Reviewing a minibinder against a bacterial acetyltransferase

A phenylalanine on a surface loop is the landmark of this site on a bacterial acetyltransferase, offering a binder a broad aromatic face. The site also takes in other loops and short strands with accessible backbone. All structures and effects described here are predictions, and none comes from measurement.

Target sequence: MRVWKMDIGEGAIISRSAKLDKTNPRGIHIGKYSVVAFGAAILTHDWVNDRNRDVRIGDNCFIGAHAIILPGVTIGDNCIVSAASVVARDIPAGSLVAGNPARVVESNVKTTHYGIRVRERIEPPESHYVESRNPAEPRQR

Starting binder, 85 residues: MRRVKELAANDPEFKEIGRQMGRELYGDDYDDDYDDDSLEYLFELAVHYRNNVDRASPEAHRLAAEMYEKFGVTVFDIIEAFLRR

Predicted starting complex, target first:
């Protein structure tokens, strides 16, 4: 995945449909084991002020489908950007953000590789206890 | 692993549940053209659902339940299958 010398960390997953701004590819910095999901856009040219501004995404982040990261934004480690969010401001590490413009919805979020949220307990769907079915009920066929 | 990959490629009912989940989670921003890249697409859906389970709609929960009841597949199975591909 080396077309424009983008700074893409080890283990990062960039969807083939993600739109990484080729106007300033050296301004794109994506941390280790972060995910940029389908249709997400990372923009590094500020058309209002006609200048390039770097976008920095930390480690273990999940940038949701069709999210838009505006020029000059820094996103800290362990952040989750909800689908279709428009991130216009820096996001502190460990944040879940949503909306247009994106706002911090939850703080002190922890993630593993690929921005997968860690919870003290896994909260299953209403009818499923995925973690609780370990020894008594096989989860596969 | 192989079962999730095989279902994603070959089982029309499993694929339809995935498409319905995409429409439920992404709404009008859903793009059906990406459901043909089914394992990567399912991985992204599964991570999205897991990361937002507290705010998921009742329909999203029903679709996750249907996937488990009909195929024995959880969101964690999907994530694991993609990472081991």
């Amino acid at each position: 995945m080396r077309v424009w010398k983008m700074d893409i960390g080890e283990g990062a997953i960039i969807s083939r449909s993600a739109k990484l701004d080729k106007t300033n590819p050296r301004g794109i910095h994506i941390g280790k084991y972060s995910v940029v999901a389908f249709g997400a856009a990372i923009l590094t040219h500020d058309w209002v002020n006609d200048r390039n501004r770097d976008v920095r995404i930390g480690d273990n982040c999940f940038i949701g489908a069709h999210a838009i990261i505006l020029p000059g934004v820094t996103i800290g480690d362990n952040c989750i950007v909800s689908a279709a969010s428009v991130v216009a401001r820096d996001i502190p590490a460990g944040s879940l953000v949503a909306g247009n413009p994106a706002r911090v919805v939850e703080s002190n979020v922890k993630t593993t590789h690929y921005g997968i949220r860690v919870r003290e307990r896994i909260e299953p769907p209403e009818s499923h206890y995925v973690e609780s079915r370990n020894p008594a009920e096989p989860r596969q066929r | 692993m192989r079962r999730v990959k095989e279902l994603a490629a070959n089982d029309p009912e499993f694929k339809e549940i995935g498409r319905q989940m995409g429409r439920e989670l992404y709404g009008d921003d859903y793009d059906d053209d990406y459901d043909d890249d089914s394992l990567e697409y399912l991985f992204e859906l599964a991570v999205h659902y897991r990361n937002n389970v507290d705010r998921a709609s009742p329909e999203a929960h029903r679709l996750a339940a249907e996937m488990y009841e009909k195929f024995g597949v959880t969101v964690f199975d999907i994530i694991e299958a993609f990472l081991r591909r």

The binder initially lays its third helix across the site. Its Tyr41 rests on that phenylalanine, target Phe38, and its Val47 on target Phe62 and Ile116. Binder Arg50 and Asn51 hydrogen-bond to the target backbone, and binder Asp54 forms a salt bridge with target Arg119. Every replacement below is in the binder, and each candidate is compared with the working design, the best so far.

Tyr26→Val, Asp33→Asn and Glu44→Ala together give a large predicted gain. In the second helix, Val26 keeps the tyrosine's contact with target Ala83 but not Ala65, while loop position 33 makes no steady contact either way. Ala44, in the third helix, packs against target Phe38, where glutamate had touched Ala37 and bonded to the Phe38 backbone. The binder shifts, its Glu40 reaching target Ser15 and its Phe43 trading target Tyr114 for Val35. Smaller side chains may let it settle better, though no single replacement can be credited. This becomes the working design.

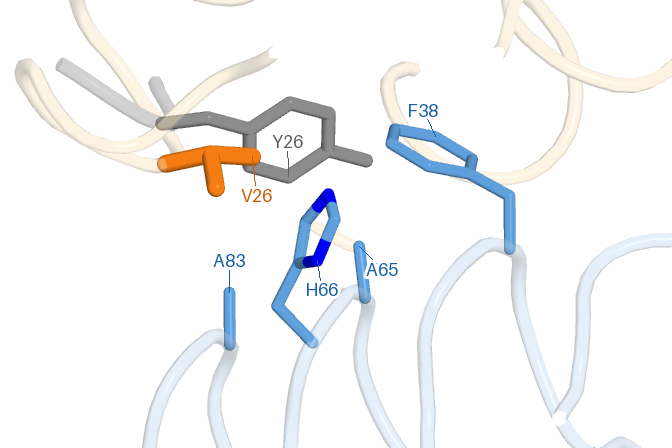
Tyr26→Val near target Phe38, Ala65, His66 and Ala83, with the old side chain gray, the new one orange and target residues blue. These views use one predicted model apiece and draw its polar contacts as dashes; the text goes by what most predictions agree on, which may be fewer bonds.

Ala44→Thr with Val53→Ile is predicted to make little difference. Threonine still packs on target Phe38, so a slightly bigger side chain seems to fit, while Ile53 only grazes target Arg119, which valine had packed against. Binder His48 gains contacts as Phe43 and Arg50 lose some, and the pair is not kept.

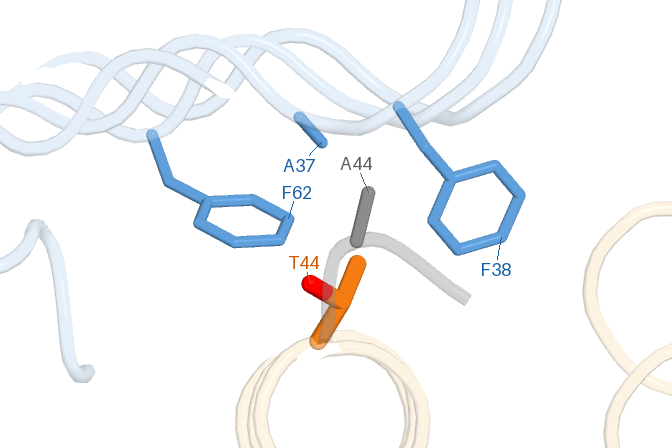
Ala44→Thr beside target Ala37, Phe38 and Phe62.

The candidate with Glu40→Phe, Leu45→Ala and Val47→Leu is expected to be a much weaker binder. No reliable pose emerges. It removes glutamate's hydrogen bonds to target Ser15 and Arg16, trims the leucine touching target Phe38, and enlarges the side chain against target Phe62 and Ile116. Any of these third-helix changes could be responsible.

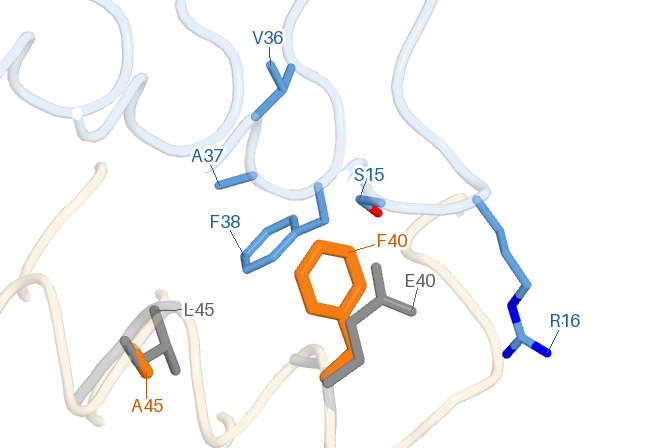
Glu40→Phe and Leu45→Ala near target Ser15, Arg16 and Phe38.

Asn51→Trp alone brings a large predicted loss. The asparagine packs on target Ile80 and hydrogen-bonds to the backbone of target Gly115 and Arg117, and with tryptophan the binder cannot be placed with confidence. A small amide both donates and accepts hydrogen bonds, which a bulky indole probably cannot reproduce in this space.

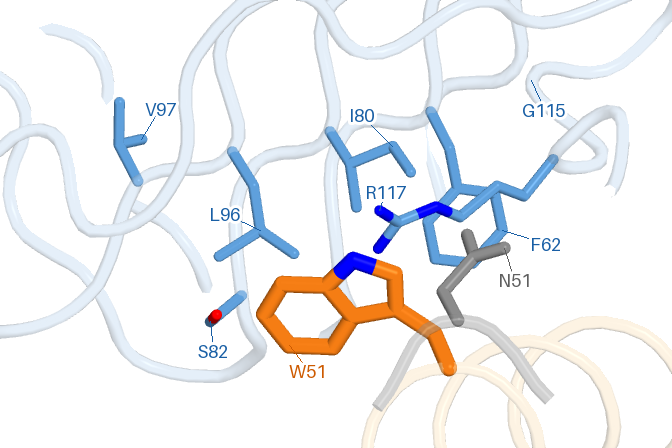
Asn51→Trp among target Phe62, Ile80, Gly115 and Arg117.

Val53→Leu is predicted to be harmless but no improvement, and is set aside. Like isoleucine, leucine merely brushes target Arg119, suggesting that valine's packing from this loop counts for little.

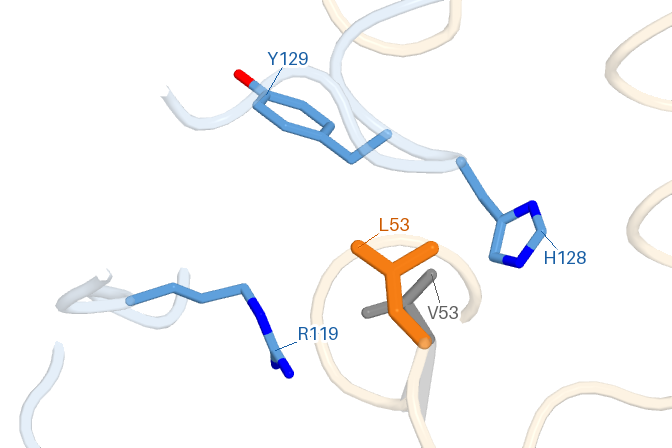
Val53→Leu near target Arg119, His128 and Tyr129.

With Phe43→Trp and His48→Glu, the candidate ranks far worse. Phe43 had packed on target Val35, and His48, further along the helix, lay at the edge of target Phe62 and Ala83. The new pose is too uncertain to show whether the larger ring, the added charge or their combination is at fault.

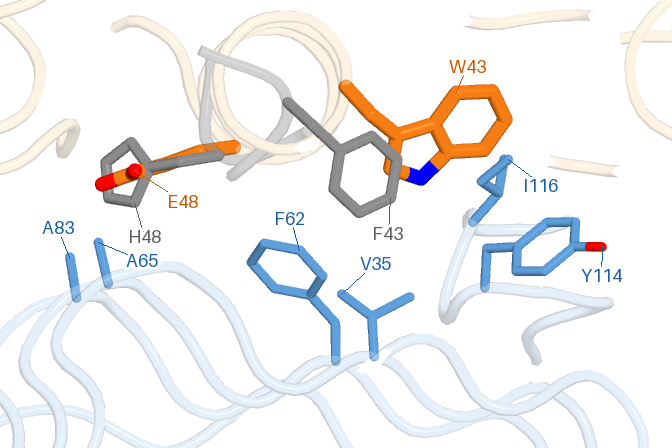
Phe43→Trp and His48→Glu near target Val35, Phe62, Ala83 and Tyr114.

Asn51→Tyr is predicted to be very harmful. As with tryptophan, no dependable pose remains. Both rings remove the amide that bonds to target Gly115 and Arg117, so the position appears to need small size, that bonding pattern, or both.

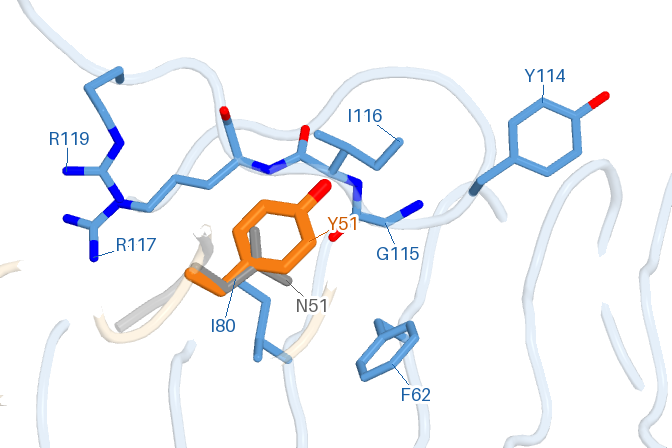
Asn51→Tyr among target Ile80, Gly115, Ile116 and Arg117.

A large predicted loss follows from His48→Phe and Asp54→Gln. Phenylalanine packs more fully than histidine did, against target Phe62, Ser82 and Ala83, but neutral Gln54 gives up the salt bridge to target Arg119. The binder shifts, and its Arg50 loses a backbone hydrogen bond to the same arginine. Losing these polar links may outweigh the packing, although the ring itself could be displacing the helix.

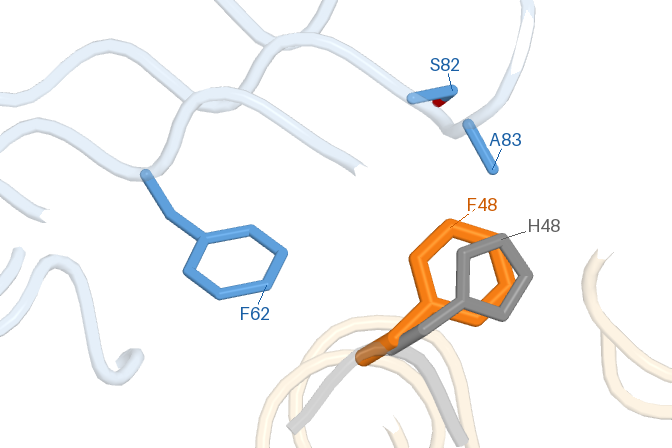
His48→Phe against target Phe62, Ser82 and Ala83.

Tyr34→Phe combined with Phe82→Gln ranks worse. Neither ring at loop position 34 touches the target steadily. In the fifth helix, Phe82 had packed on target Ile13 and polar glutamine does not, making that lost hydrophobic contact the likelier cause.

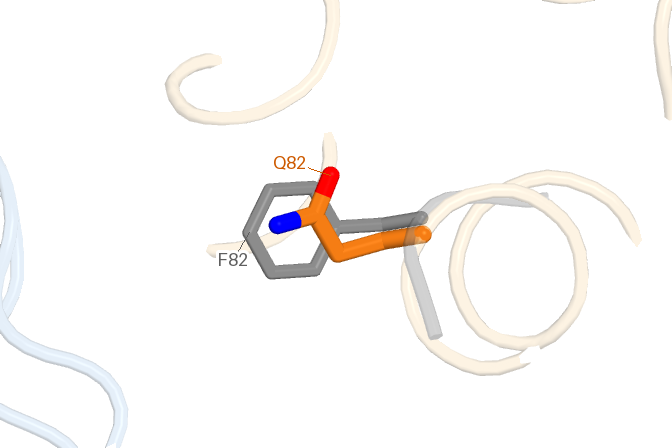
Close-up of Phe82→Gln, with no target residue near enough to be drawn.

Ala44→Gly, Val47→Asp and Arg55→Lys are expected to make a far weaker binder. The model finds no convincing pose. Glycine removes the methyl group on target Phe38 and tends to loosen helices, while aspartate brings a charge to the nonpolar target pair Phe62 and Ile116. Either seems more disruptive than changing Arg55, which only skimmed target Leu96 and Val105.

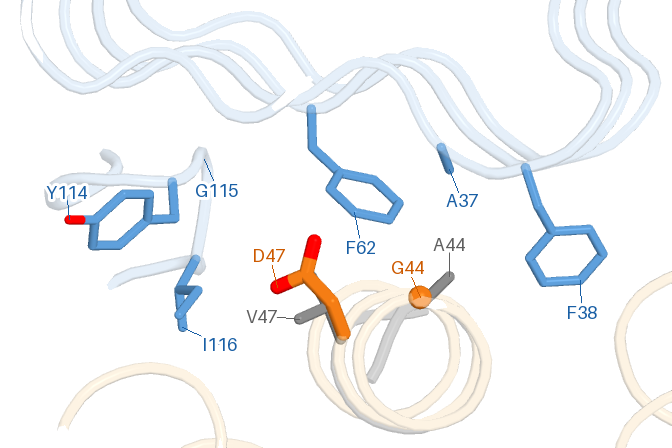
Val47→Asp and Ala44→Gly near target Phe38, Phe62 and Ile116.

Arg55→Tyr yields a large predicted gain by itself. From the loop after the third helix, tyrosine packs on target Val105 and hydrogen-bonds to target Glu106, where arginine had hardly engaged the strands. A ring tipped with a hydroxyl plausibly suits this mix of nonpolar and acidic neighbors. The pose adjusts, bringing binder His48 onto target Ser82, and Tyr55 joins the working design.

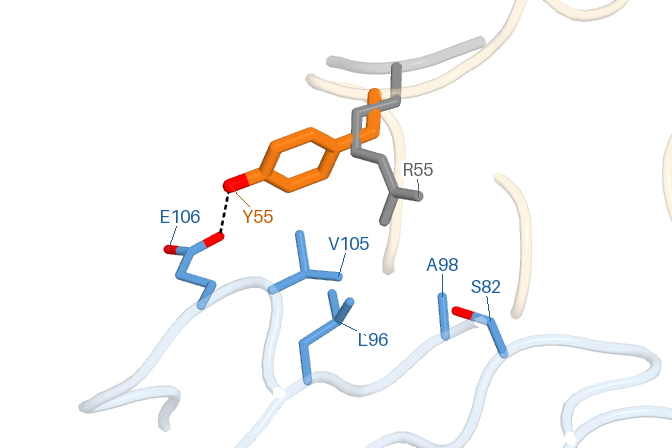
Arg55→Tyr beside target Leu96, Val105 and Glu106.

Asp36→Gly with Val53→Arg leaves the ranking about level and is not adopted. Loop position 36 has no steady target contact before or after. Unlike valine, Arg53 forms a salt bridge with target Glu123 and bonds to the backbone of target Pro124. These links may be too exposed to water to add much.

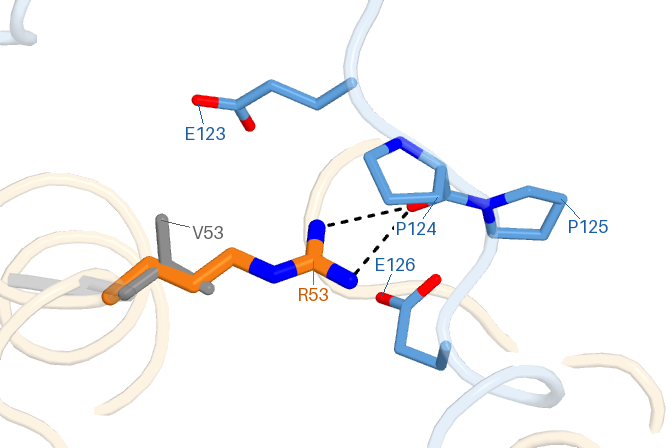
Val53→Arg near target Glu123, Pro124, Pro125 and Glu126.

Phe43→Trp and Phe76→Tyr produce a predicted loss. Tryptophan keeps target Val35 and adds Tyr114 as the pose shifts, while Tyr76 in the fifth helix just reaches target Ile122. The contacts do not explain the decline, but both candidates carrying Trp43 have ranked worse.

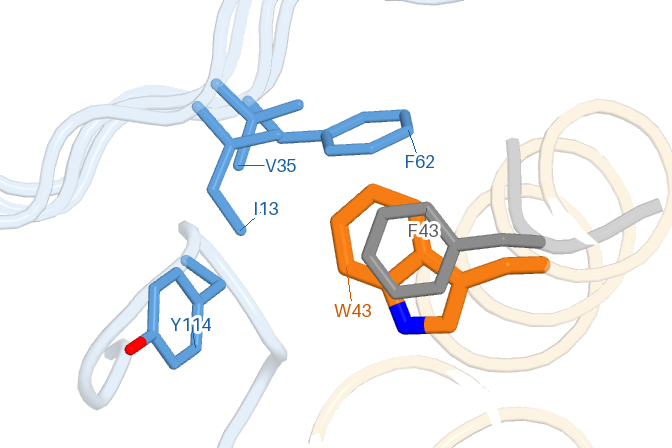
Phe43→Trp near target Ile13, Val35, Phe62 and Tyr114.

The pairing of Val47→Asn and Phe82→His is predicted to be very harmful. It leaves the binder without a trustworthy pose. Both replacements put polar groups where nonpolar ones had packed, on target Phe62 and Ile116 and on target Ile13 respectively. Leucine, aspartate and asparagine at 47 have each accompanied a lost pose, suggesting that shape matters along with hydrophobicity, though none was tried alone.

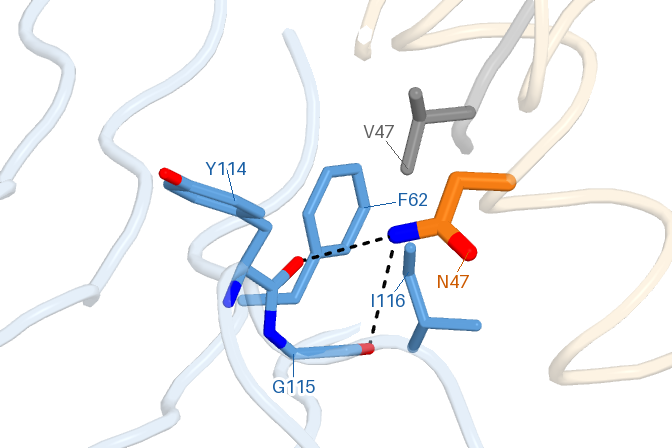
Val47→Asn near target Phe62, Tyr114, Gly115 and Ile116.

Tyr55→Lys plus Phe76→Asp is expected to give a weaker binder. Lysine forms a salt bridge with target Glu106 but gives up the ring's packing on Val105, and binder His48 and Asn52 lose hold of target Ser82. Asp76 scarcely meets the target, though it could unsettle the binder's fold. Given the earlier result with arginine, positive charge seems a poor substitute for the ring at 55.

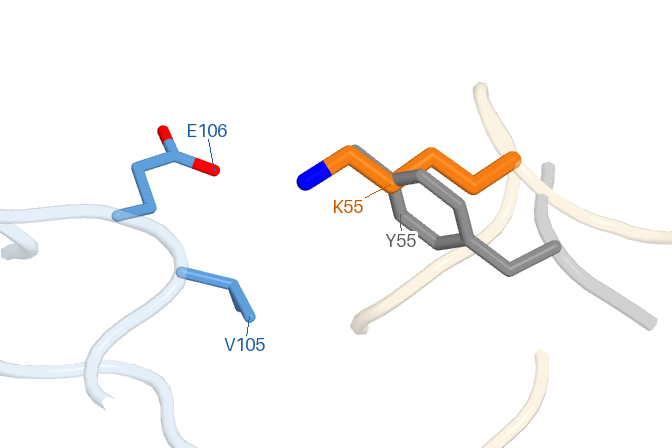
Tyr55→Lys beside target Val105 and Glu106.

The candidate carrying Gly18→Leu, His48→Glu and Arg50→Asn ranks far worse. Its placement is uncertain. Arg50 had packed on target Ile116 and bonded to the Arg117 backbone, which a shorter asparagine may struggle to reach. His48 had touched target Ser82 and Ala83, whereas Gly18 had no steady target contact, so leucine there might instead crowd the binder's own helices. The causes cannot be separated.

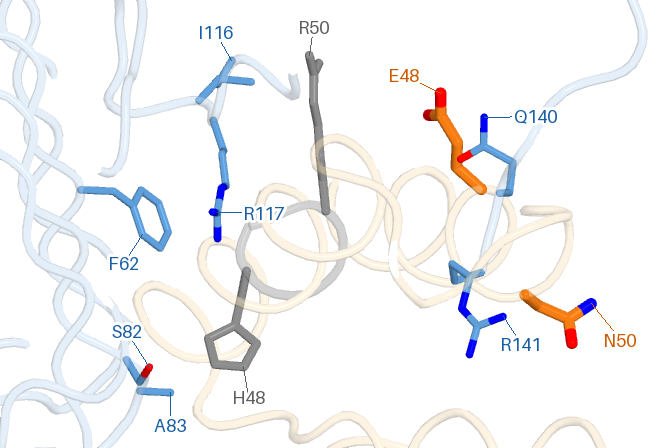
His48→Glu and Arg50→Asn near target Ser82, Ala83, Ile116 and Arg117.

Asn33→Pro with His48→Glu is a predicted gain and becomes the working design. Proline packs on target Phe38, where asparagine made no steady contact, and may stiffen its loop. Glutamate keeps histidine's packing on target Ser82 and Ala83 and adds a hydrogen bond to the Ala83 backbone. As the pose shifts, binder Tyr30 settles on target His66 and Ala84. The credit cannot be divided, but the earlier losses involving Glu48 probably reflect its companions or context.

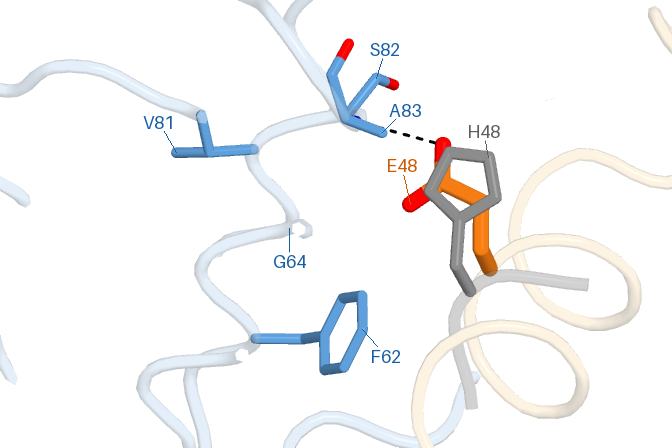
His48→Glu near target Phe62, Ser82 and Ala83.

This is the best design overall, ranking far better than the start with a confidently predicted interface. It carries Tyr26→Val, Asp33→Pro, Glu44→Ala, His48→Glu and Arg55→Tyr.

Final sequence: MRRVKELAANDPEFKEIGRQMGRELVGDDYDDPYDDDSLEYLFALAVEYRNNVDYASPEAHRLAAEMYEKFGVTVFDIIEAFLRR

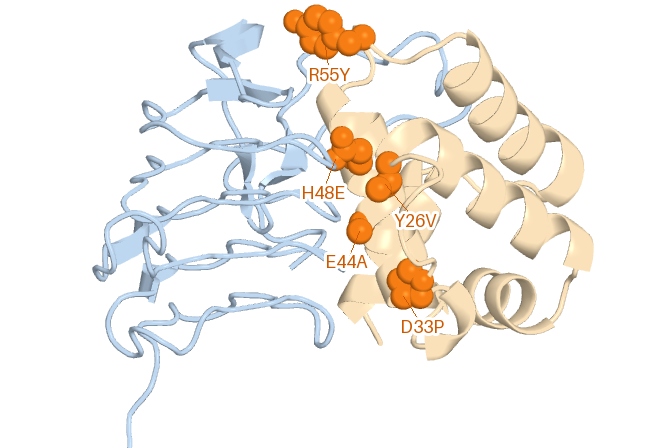
The final complex, with the target pale blue, the binder pale orange and side chains that differ from the start as orange spheres.

For this target, the predictions favor a closely fitted helix supported by its flanking loops. The clearest preferences, from single replacements, are binder Asn51 bonding to the backbone of target Gly115 and Arg117, and binder Tyr55 covering target Leu96 and Val105 while bonding to Glu106.

Combined replacements give more tentative guidance. They favor surrounding target Phe38 with binder Pro33, Tyr41, Leu45 and a small residue at 44, and keeping compact, nonpolar Val47 on target Phe62 and Ile116. Valine suits binder position 26, and phenylalanine suits 43 and 82, facing target Val35 and Ile13. The favored polar links run from binder Glu40, Glu48, Arg50 and Asp54 to target Ser15, Ala83, Arg117 and Arg119 respectively, while binder position 53 tolerates variety. The predictions argue against aromatic bulk at binder position 51 and, less firmly, against tryptophan at 43, larger or polar residues at 47, polar residues at 82, and removing the charge at 54.